Student: The target is a bacterial methylated-DNA-protein-cysteine methyltransferase-like protein, with this sequence: MTNDTSFYENVYKIVRQIPKGSVATYGLIAHWLGSQRASRAVGWALRAAPSGIPAHRVVKKDGTLAHAGVFGGEDFQRGWLEKEGVTFDQEGKVNMEHHVWPGPDDG

The starting nanobody is: QVQLQESGGGLVQPGGSLRLSCAASGRLSSNYVASWFRQAPGKEREFVATALWSDGDTFYADSVQGRFTVSRDNAKNTVYLQMNSLKPEDTAVYYCAITQLVSGGTLKRYWGQGTQVTVSS

Folding the sequences together gives this model.
Amino acid sequence: MTNDTSFYENVYKIVRQIPKGSVATYGLIAHWLGSQRASRAVGWALRAAPSGIPAHRVVKKDGTLAHAGVFGGEDFQRGWLEKEGVTFDQEGKVNMEHHVWPGPDDG
Amino acid sequence: QVQLQESGGGLVQPGGSLRLSCAASGRLSSNYVASWFRQAPGKEREFVATALWSDGDTFYADSVQGRFTVSRDNAKNTVYLQMNSLKPEDTAVYYCAITQLVSGGTLKRYWGQGTQVTVSS
């Protein structure tokens, strides 16, 4: 259901919850929404994200940054993440073991 | 609504192994994400490991990488933490958590009550 307005809205609701200094993966978001096979659809939703959605906090499973068309380039996304305290390895990938967000901290 | 019960904790010597289990019941989504946390006395609760699903999407804290393995059995709704090469620094209460959608894009996390792991000679 790749064109459903509710799918896009649900992606944005999840992404808004990612705190500064943390990242989620496309697959994680897709999995919560019903299928890890929907990772590409999550990507399209984030490409269309309204102002204020922290789409820059979503990365690939291995910590690779989004395709250049999403943020005007990987360097731009990296700059945003570094300002939030996210660290990167020598290959330019997010140190996922330090920054992966496993969901909201809710008691 | 959702209930988590950890088991498998206990007293073990340094270098030993333990396997923790977390049995989940109640209103479970087929798409929940499972995680382990721990809290040592006088410290904040810290992330240990997460298992997204069975095909290798796992993440570990640096302090346990290579020694601990998280897995899950979806048929039994049970999450495991295999702990090898245990050190005194691993002494903590270990908590299981799951995170799932409860409506639309709203996520909720549920916590178990914890199981004590003590690594001491």

Tutor: All structures and outcomes here are computed, not measured by experiment.

Student: Numbering each chain sequentially, the first candidate is Phe59→Asn, in the binder's CDR2. The phenylalanine rests against the target's Met96 and Val100. Is the binder predicted to bind better with this mutation?

Tutor: No, worse. The candidate cannot be placed on the target with confidence, so its new contacts are unknown. A small polar amide is probably a poor substitute for a ring lying on nonpolar side chains. Phe59 stays.

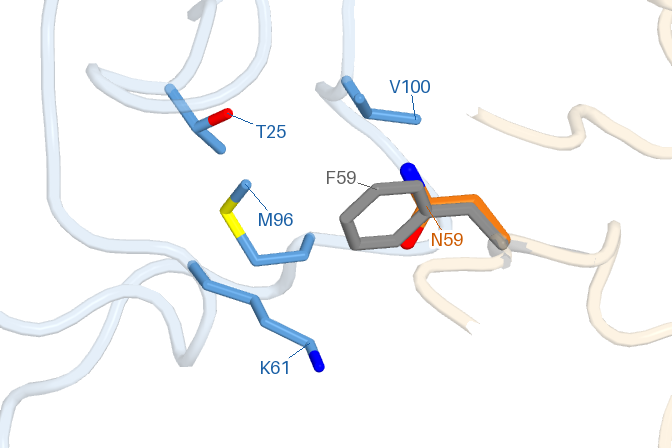
Phe59→Asn laid onto the earlier pose, with the old side chain gray, the new one orange, and target residues Thr25, Lys61, Met96 and Val100 blue. These views use one predicted model apiece and draw its polar contacts as dashes; the discussion ignores those that don't recur across predictions.

Student: Also in CDR2, Trp53 lies against the target's His31 and Gln36. What is the predicted verdict on Trp53→Gly: tighter, looser or the same binding?

Tutor: Tighter, as modelled, making this the best design so far. Gly53 only grazes His31, but the binder's Leu52 and Asp57 pick up Gln36, and its Asn31 meets target Trp32, while some contacts elsewhere lapse. Removing the bulky ring may let the neighboring residues settle closer.

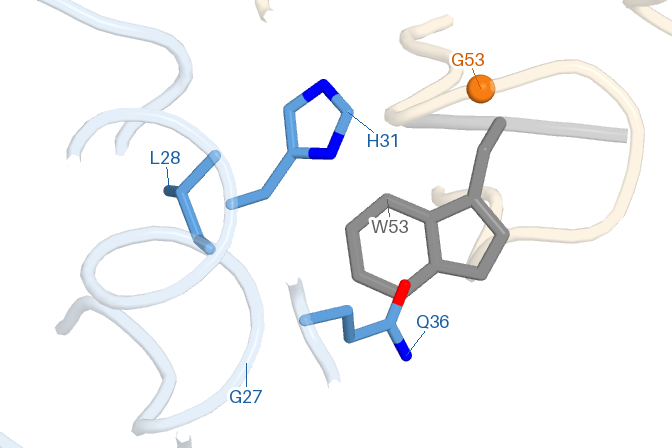
Trp53→Gly, with target residues Gly27, Leu28, His31 and Gln36.

Student: In CDR3, Arg109 hydrogen-bonds to the backbone of target Pro102 and forms a salt bridge with target Asp105. Would Arg109→Ala be expected to raise or lower binding?

Tutor: Raise it, most likely, and by a lot. Ala109 fits against the target's Gly103 and Pro104. In the binder's framework, Phe37 replaces Phe47 against Pro102, and Arg45 gains a salt bridge to target Asp106, though the recent contacts with target Gln36 go. A methyl group seems to suit this proline-rich stretch better than a long charged chain. Ala109 is carried forward with Gly53.

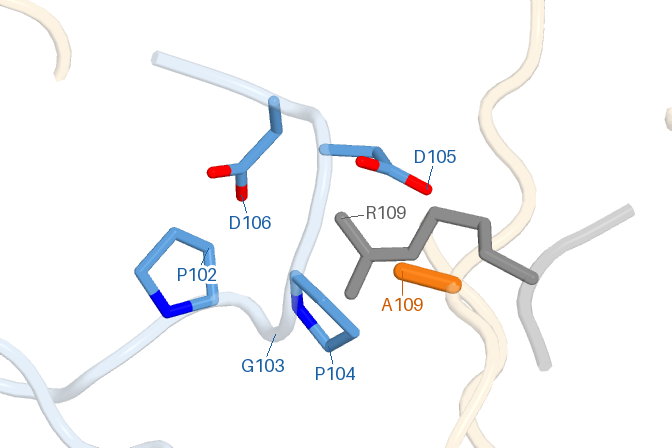
Arg109→Ala, with the target stretch from Pro102 to Asp106.

Student: Thr99, in CDR3, both touches and hydrogen-bonds to target Trp32. After Thr99→Ile, does the modelled binder attach better than before?

Tutor: No, it is predicted to attach less well, so Thr99 stays. Ile99 still touches Trp32 and bonds to it through the backbone, but the binder's Arg45, Leu52 and Phe59 lose contacts. The site may prefer threonine's smaller size, its hydroxyl, or both.

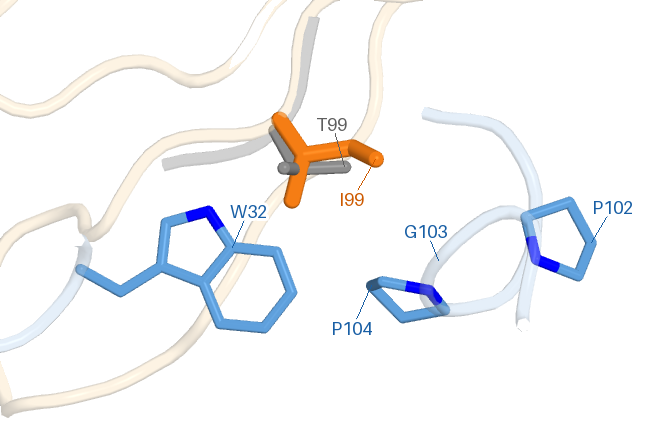
Thr99→Ile, with target residues Trp32, Pro102, Gly103 and Pro104.

Student: Leu107, in CDR3, nestles among the target's Trp32, Trp101 and Pro104. Is binding predicted to improve with Leu107→Phe?

Tutor: No, it comes out far worse. The ring keeps Trp32 and Pro104 and reaches target Ile14, but it loses Trp101, and the binder shifts on the target. Phenylalanine is suitably nonpolar, so its size or flat shape is the likely problem.

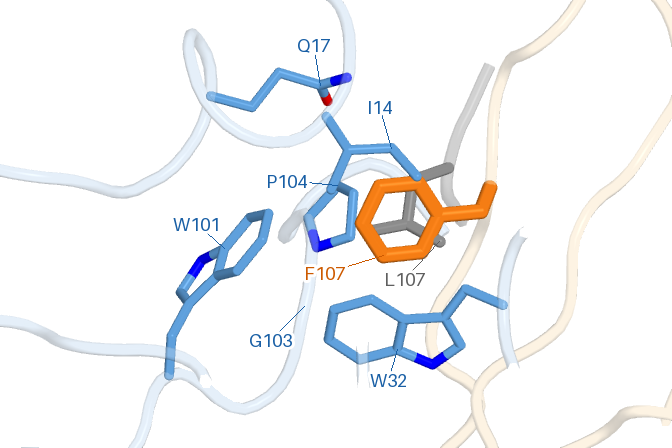
Leu107→Phe, with target residues including Ile14, Trp32, Trp101 and Pro104.

Student: In CDR1, Asn31 leans on target Trp32. Does Asn31→Ser give tighter, looser or the same computed binding?

Tutor: About the same, so Asn31 stays. Ser31 hydrogen-bonds to the backbone of Trp32, perhaps making up for the lost packing. The salt bridge from binder Arg45 to target Asp106 disappears without evident cost, which suggests that it contributes little.

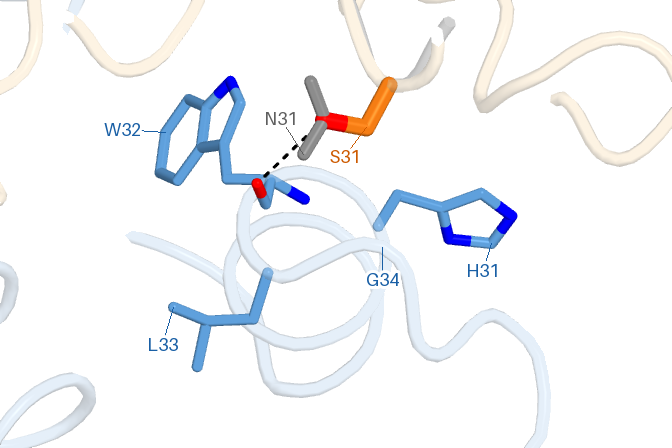
Asn31→Ser, with target residues His31, Trp32, Leu33 and Gly34.

Student: Leu107→Thr replaces the binder's leucine beside target Trp32, Trp101 and Pro104. Should we expect it to raise or lower binding?

Tutor: Lower it, most likely, and sharply. No reliable arrangement of the complex emerges, so I cannot name new contacts. Threonine is shorter and partly polar, and probably cannot cover the nonpolar surface that leucine reaches.

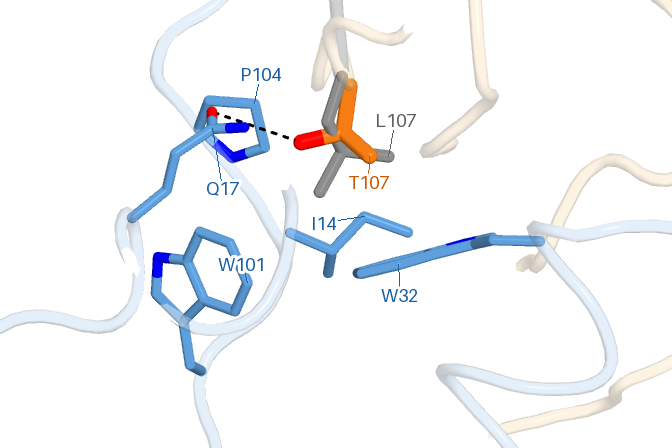
Leu107→Thr, with target residues Ile14, Gln17, Trp32, Trp101 and Pro104.

Student: Gln100, in CDR3, only brushes target Trp32. After Gln100→Asn, is the binder predicted to attach better?

Tutor: No, much less well, although Asn100 brushes Trp32 just as lightly. Elsewhere, binder Thr99 gains contacts, binder Val33 loses target His31, and binder Asp62 comes near target Glu97, another negative charge. Those changes may matter, but the contacts at position 100 do not explain so large a drop.

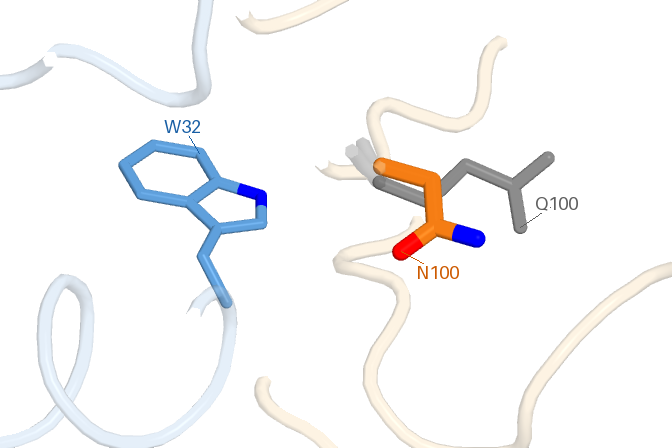
Gln100→Asn, with target residue Trp32.

Student: Thr99→Leu replaces the CDR3 threonine that touches and hydrogen-bonds to target Trp32. Does the binder bind better in the predictions?

Tutor: No, far worse. Leu99 touches the target's Pro102 and Gly103 as well as Trp32, but the hydrogen bond is gone, and binder Leu52 leaves target Gly27. As with isoleucine, extra nonpolar bulk seems a poor trade for a compact polar group.

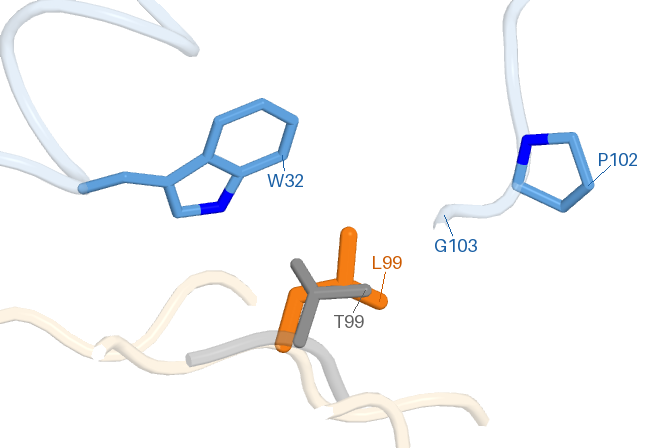
Thr99→Leu, with target residues Trp32, Pro102 and Gly103.

Student: Asn31→Ile changes the CDR1 residue resting on target Trp32. What is the predicted verdict: tighter, looser or the same?

Tutor: Much looser, by the prediction, with no dependable placement from which to read contacts. Since serine is tolerated, this position may need a small polar side chain and have trouble accommodating a branched, greasy one.

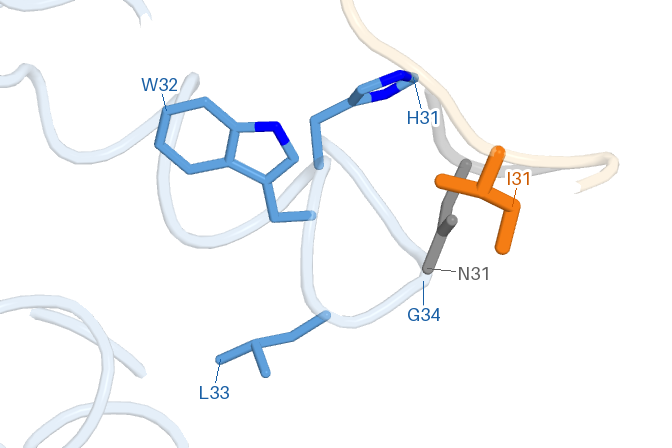
Asn31→Ile, with target residues His31, Trp32, Leu33 and Gly34.

Student: Leu107→Asn puts an amide where the binder's leucine meets target Trp32, Trp101 and Pro104. Would that be expected to raise or lower binding?

Tutor: Lower it greatly, most likely. The binder's position on the target is left uncertain. Asparagine is close to leucine in size and branching, which points to polarity: burying an amide costs it hydrogen bonds to water that a nonpolar patch cannot replace.

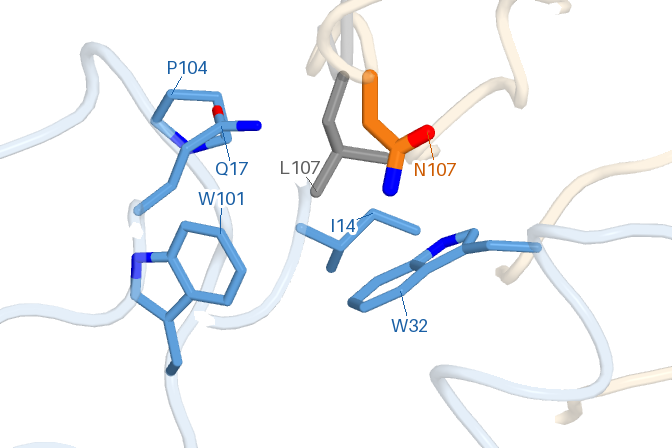
Leu107→Asn laid onto the earlier pose, with target residues including Ile14, Trp32, Trp101 and Pro104.

Student: Gln100→His alters the CDR3 residue that skims target Trp32. Does the modelled binder attach better afterward?

Tutor: No, about as before, and Gln100 stays. His100 also makes only glancing contact with Trp32. Glutamine thus appears replaceable, though the contacts leave it unclear why histidine is tolerated and asparagine is not.

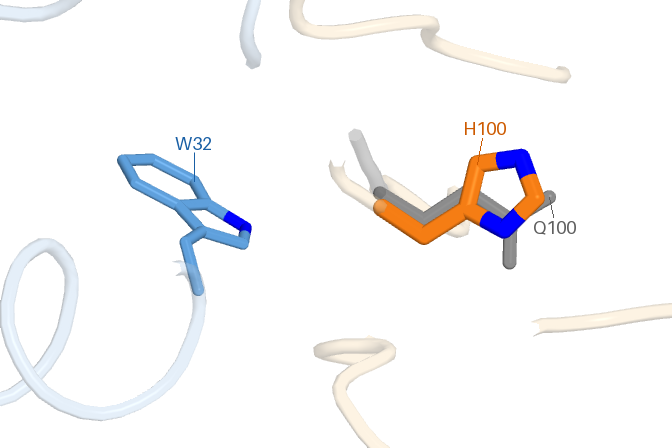
Gln100→His, with target residue Trp32.

Student: Leu101, in CDR3, sits against the target's Ile14, Trp32 and Leu33. Is the binder predicted to bind better with Leu101→Pro?

Tutor: Yes, better, and this becomes the best design so far. Pro101 touches only Trp32. However, binder Thr99 now bonds to Trp32 through its backbone and turns its side-chain bond to the backbone of target Pro102, while the backbone of binder Gly105 bonds to target Asn10. Proline restricts backbone rotation, so it may hold the loop in a shape that favors these bonds.

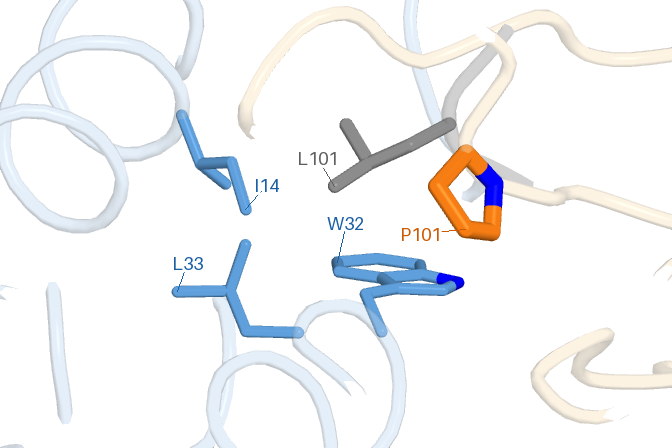
Leu101→Pro, with target residues Ile14, Trp32 and Leu33.

Student: In that design, CDR3's Thr106 hydrogen-bonds to target Lys13. Is predicted binding tighter, looser or the same with Thr106→Ser?

Tutor: About the same, so Thr106 stays. Ser106 just grazes target Gln17, and the backbone of binder Gly104 takes over the bond to Lys13. The binder's Pro101 and Gly105 lose contacts, but the exchanges seem roughly to balance.

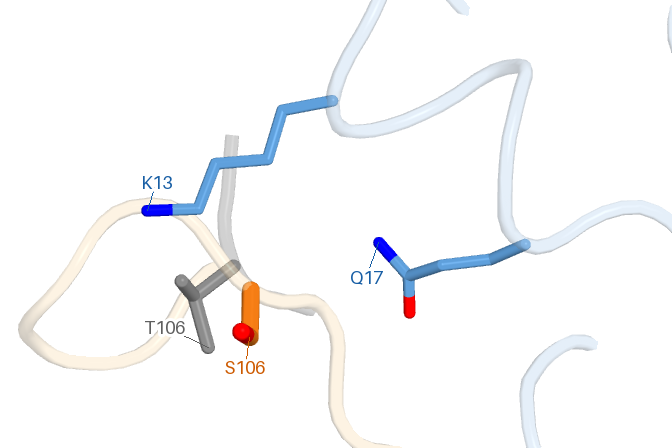
Thr106→Ser, with target residues Lys13 and Gln17.

Student: Binder Thr99 now links target Trp32 and Pro102 through hydrogen bonds. Relative to the best design so far, would Thr99→Phe be expected to raise or lower binding?

Tutor: Lower it, most likely by a wide margin. Phe99 keeps the backbone bond to Trp32 and spreads over the target's Pro102, Gly103 and Pro104, but has no hydroxyl to offer Pro102. Binder Asn31 gains contacts, while binder Arg38 loses its salt bridge to target Glu97. Again, a larger nonpolar group apparently cannot stand in for threonine, even when it touches more of the target.

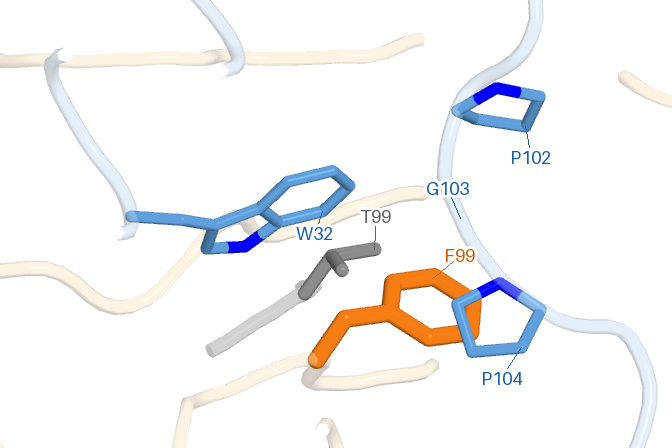
Thr99→Phe, with target residues Trp32, Pro102, Gly103 and Pro104.

Student: Binder Leu107 now contacts the target's Ile14, Trp32, Trp101 and Pro104. After Leu107→Ile, is the binder expected to attach better?

Tutor: No, it is predicted to attach less well. Ile107 keeps the other partners but misses Trp101, as phenylalanine does, and binder Thr99 loses its backbone bond to Trp32. Isoleucine differs from leucine only in where it branches, so shape seems to matter here alongside nonpolar character.

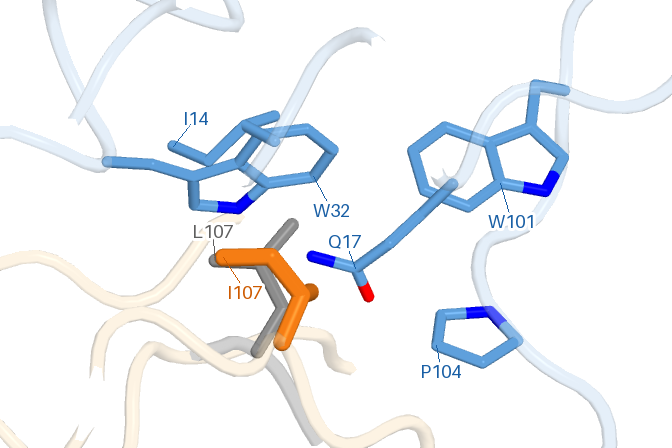
Leu107→Ile, with target residues Ile14, Gln17, Trp32, Trp101 and Pro104.

Student: In CDR2, Phe59 now lies against the target's Leu28 and Lys61. Does Phe59→Leu improve computed binding?

Tutor: No, it is about the same, and Phe59 stays. Leu59 keeps Lys61 but not Leu28, and the backbone of binder Thr58 gains a hydrogen bond to Lys61. A nonpolar side chain may be enough here, although the comparison with asparagine comes from an earlier design with different contacts.

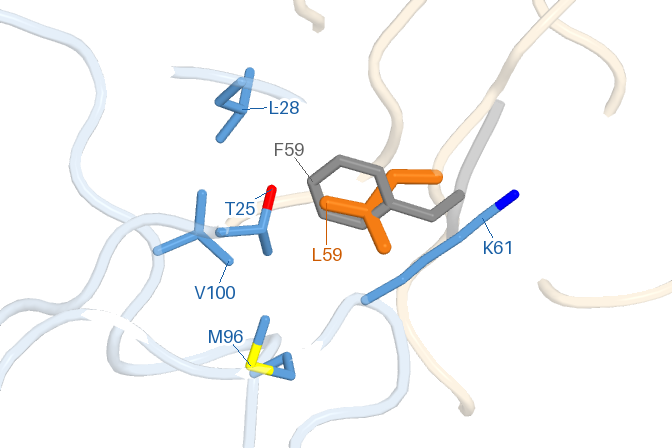
Phe59→Leu, with target residues Thr25, Leu28, Lys61, Met96 and Val100.

Student: In CDR1, Tyr32 hydrogen-bonds through its backbone to target His31. What is the predicted verdict on Tyr32→Arg: tighter, looser or the same?

Tutor: Much the same, so Tyr32 stays. Arg32 makes the same bond, and a contact made by the backbone probably depends little on which of these side chains is attached.

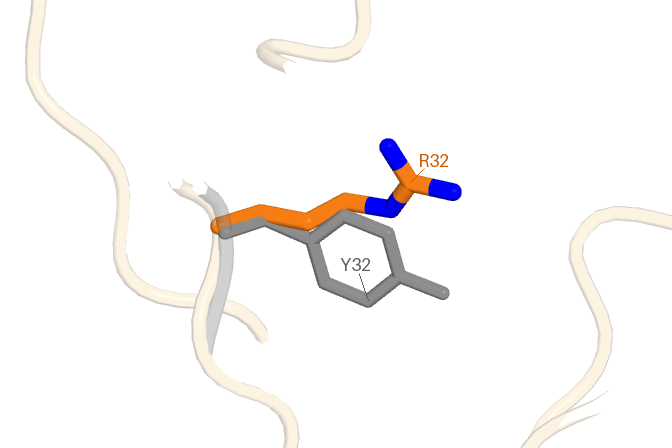
Tyr32→Arg, with no target residue near enough to be drawn.

Student: Which design is best overall?

Tutor: The one combining Trp53→Gly, Arg109→Ala and Leu101→Pro. It is predicted to bind far better than the starting nanobody, with a confidently modelled interface. Its sequence is: QVQLQESGGGLVQPGGSLRLSCAASGRLSSNYVASWFRQAPGKEREFVATALGSDGDTFYADSVQGRFTVSRDNAKNTVYLQMNSLKPEDTAVYYCAITQPVSGGTLKAYWGQGTQVTVSS

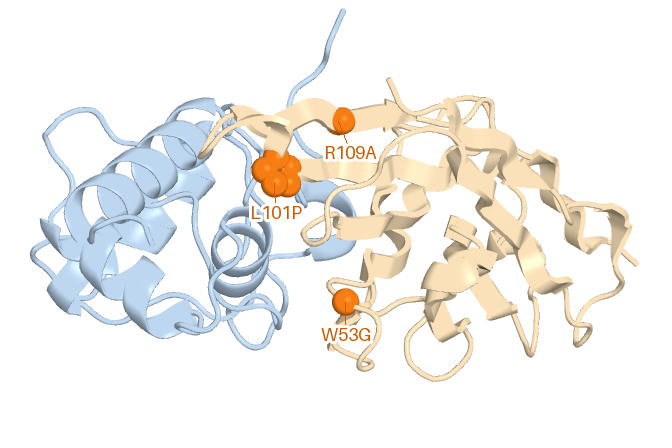
The final complex, with the target pale blue, the binder pale orange, and the side chains that differ from the start as orange spheres.

Student: What does this target want from a binder?

Tutor: The predictions favor a CDR3 fitted closely to the target's Trp32 and its stretch from Trp101 to Pro104. On the binder, that means leucine at 107 for the nonpolar patch, a compact, hydrogen-bonding threonine at 99, a small residue like alanine at 109, and proline at 101, probably to shape the loop.

Around the target's Leu28 and His31, the binder's Val33 and Leu52 supply packing, and glycine is favored over tryptophan at 53. Binder position 31 does best with a small polar side chain, and 59 with a nonpolar one. The binder's Asp57 and Arg38 form salt bridges to the target's Lys61 and Glu97 respectively, though no candidate tests them directly.

The predictions disfavor larger nonpolar residues at binder position 99, polar, aromatic or differently branched ones at 107, isoleucine at 31, and asparagine at 59 or 100. They reward a side chain that fits its site over one that merely touches more of the target.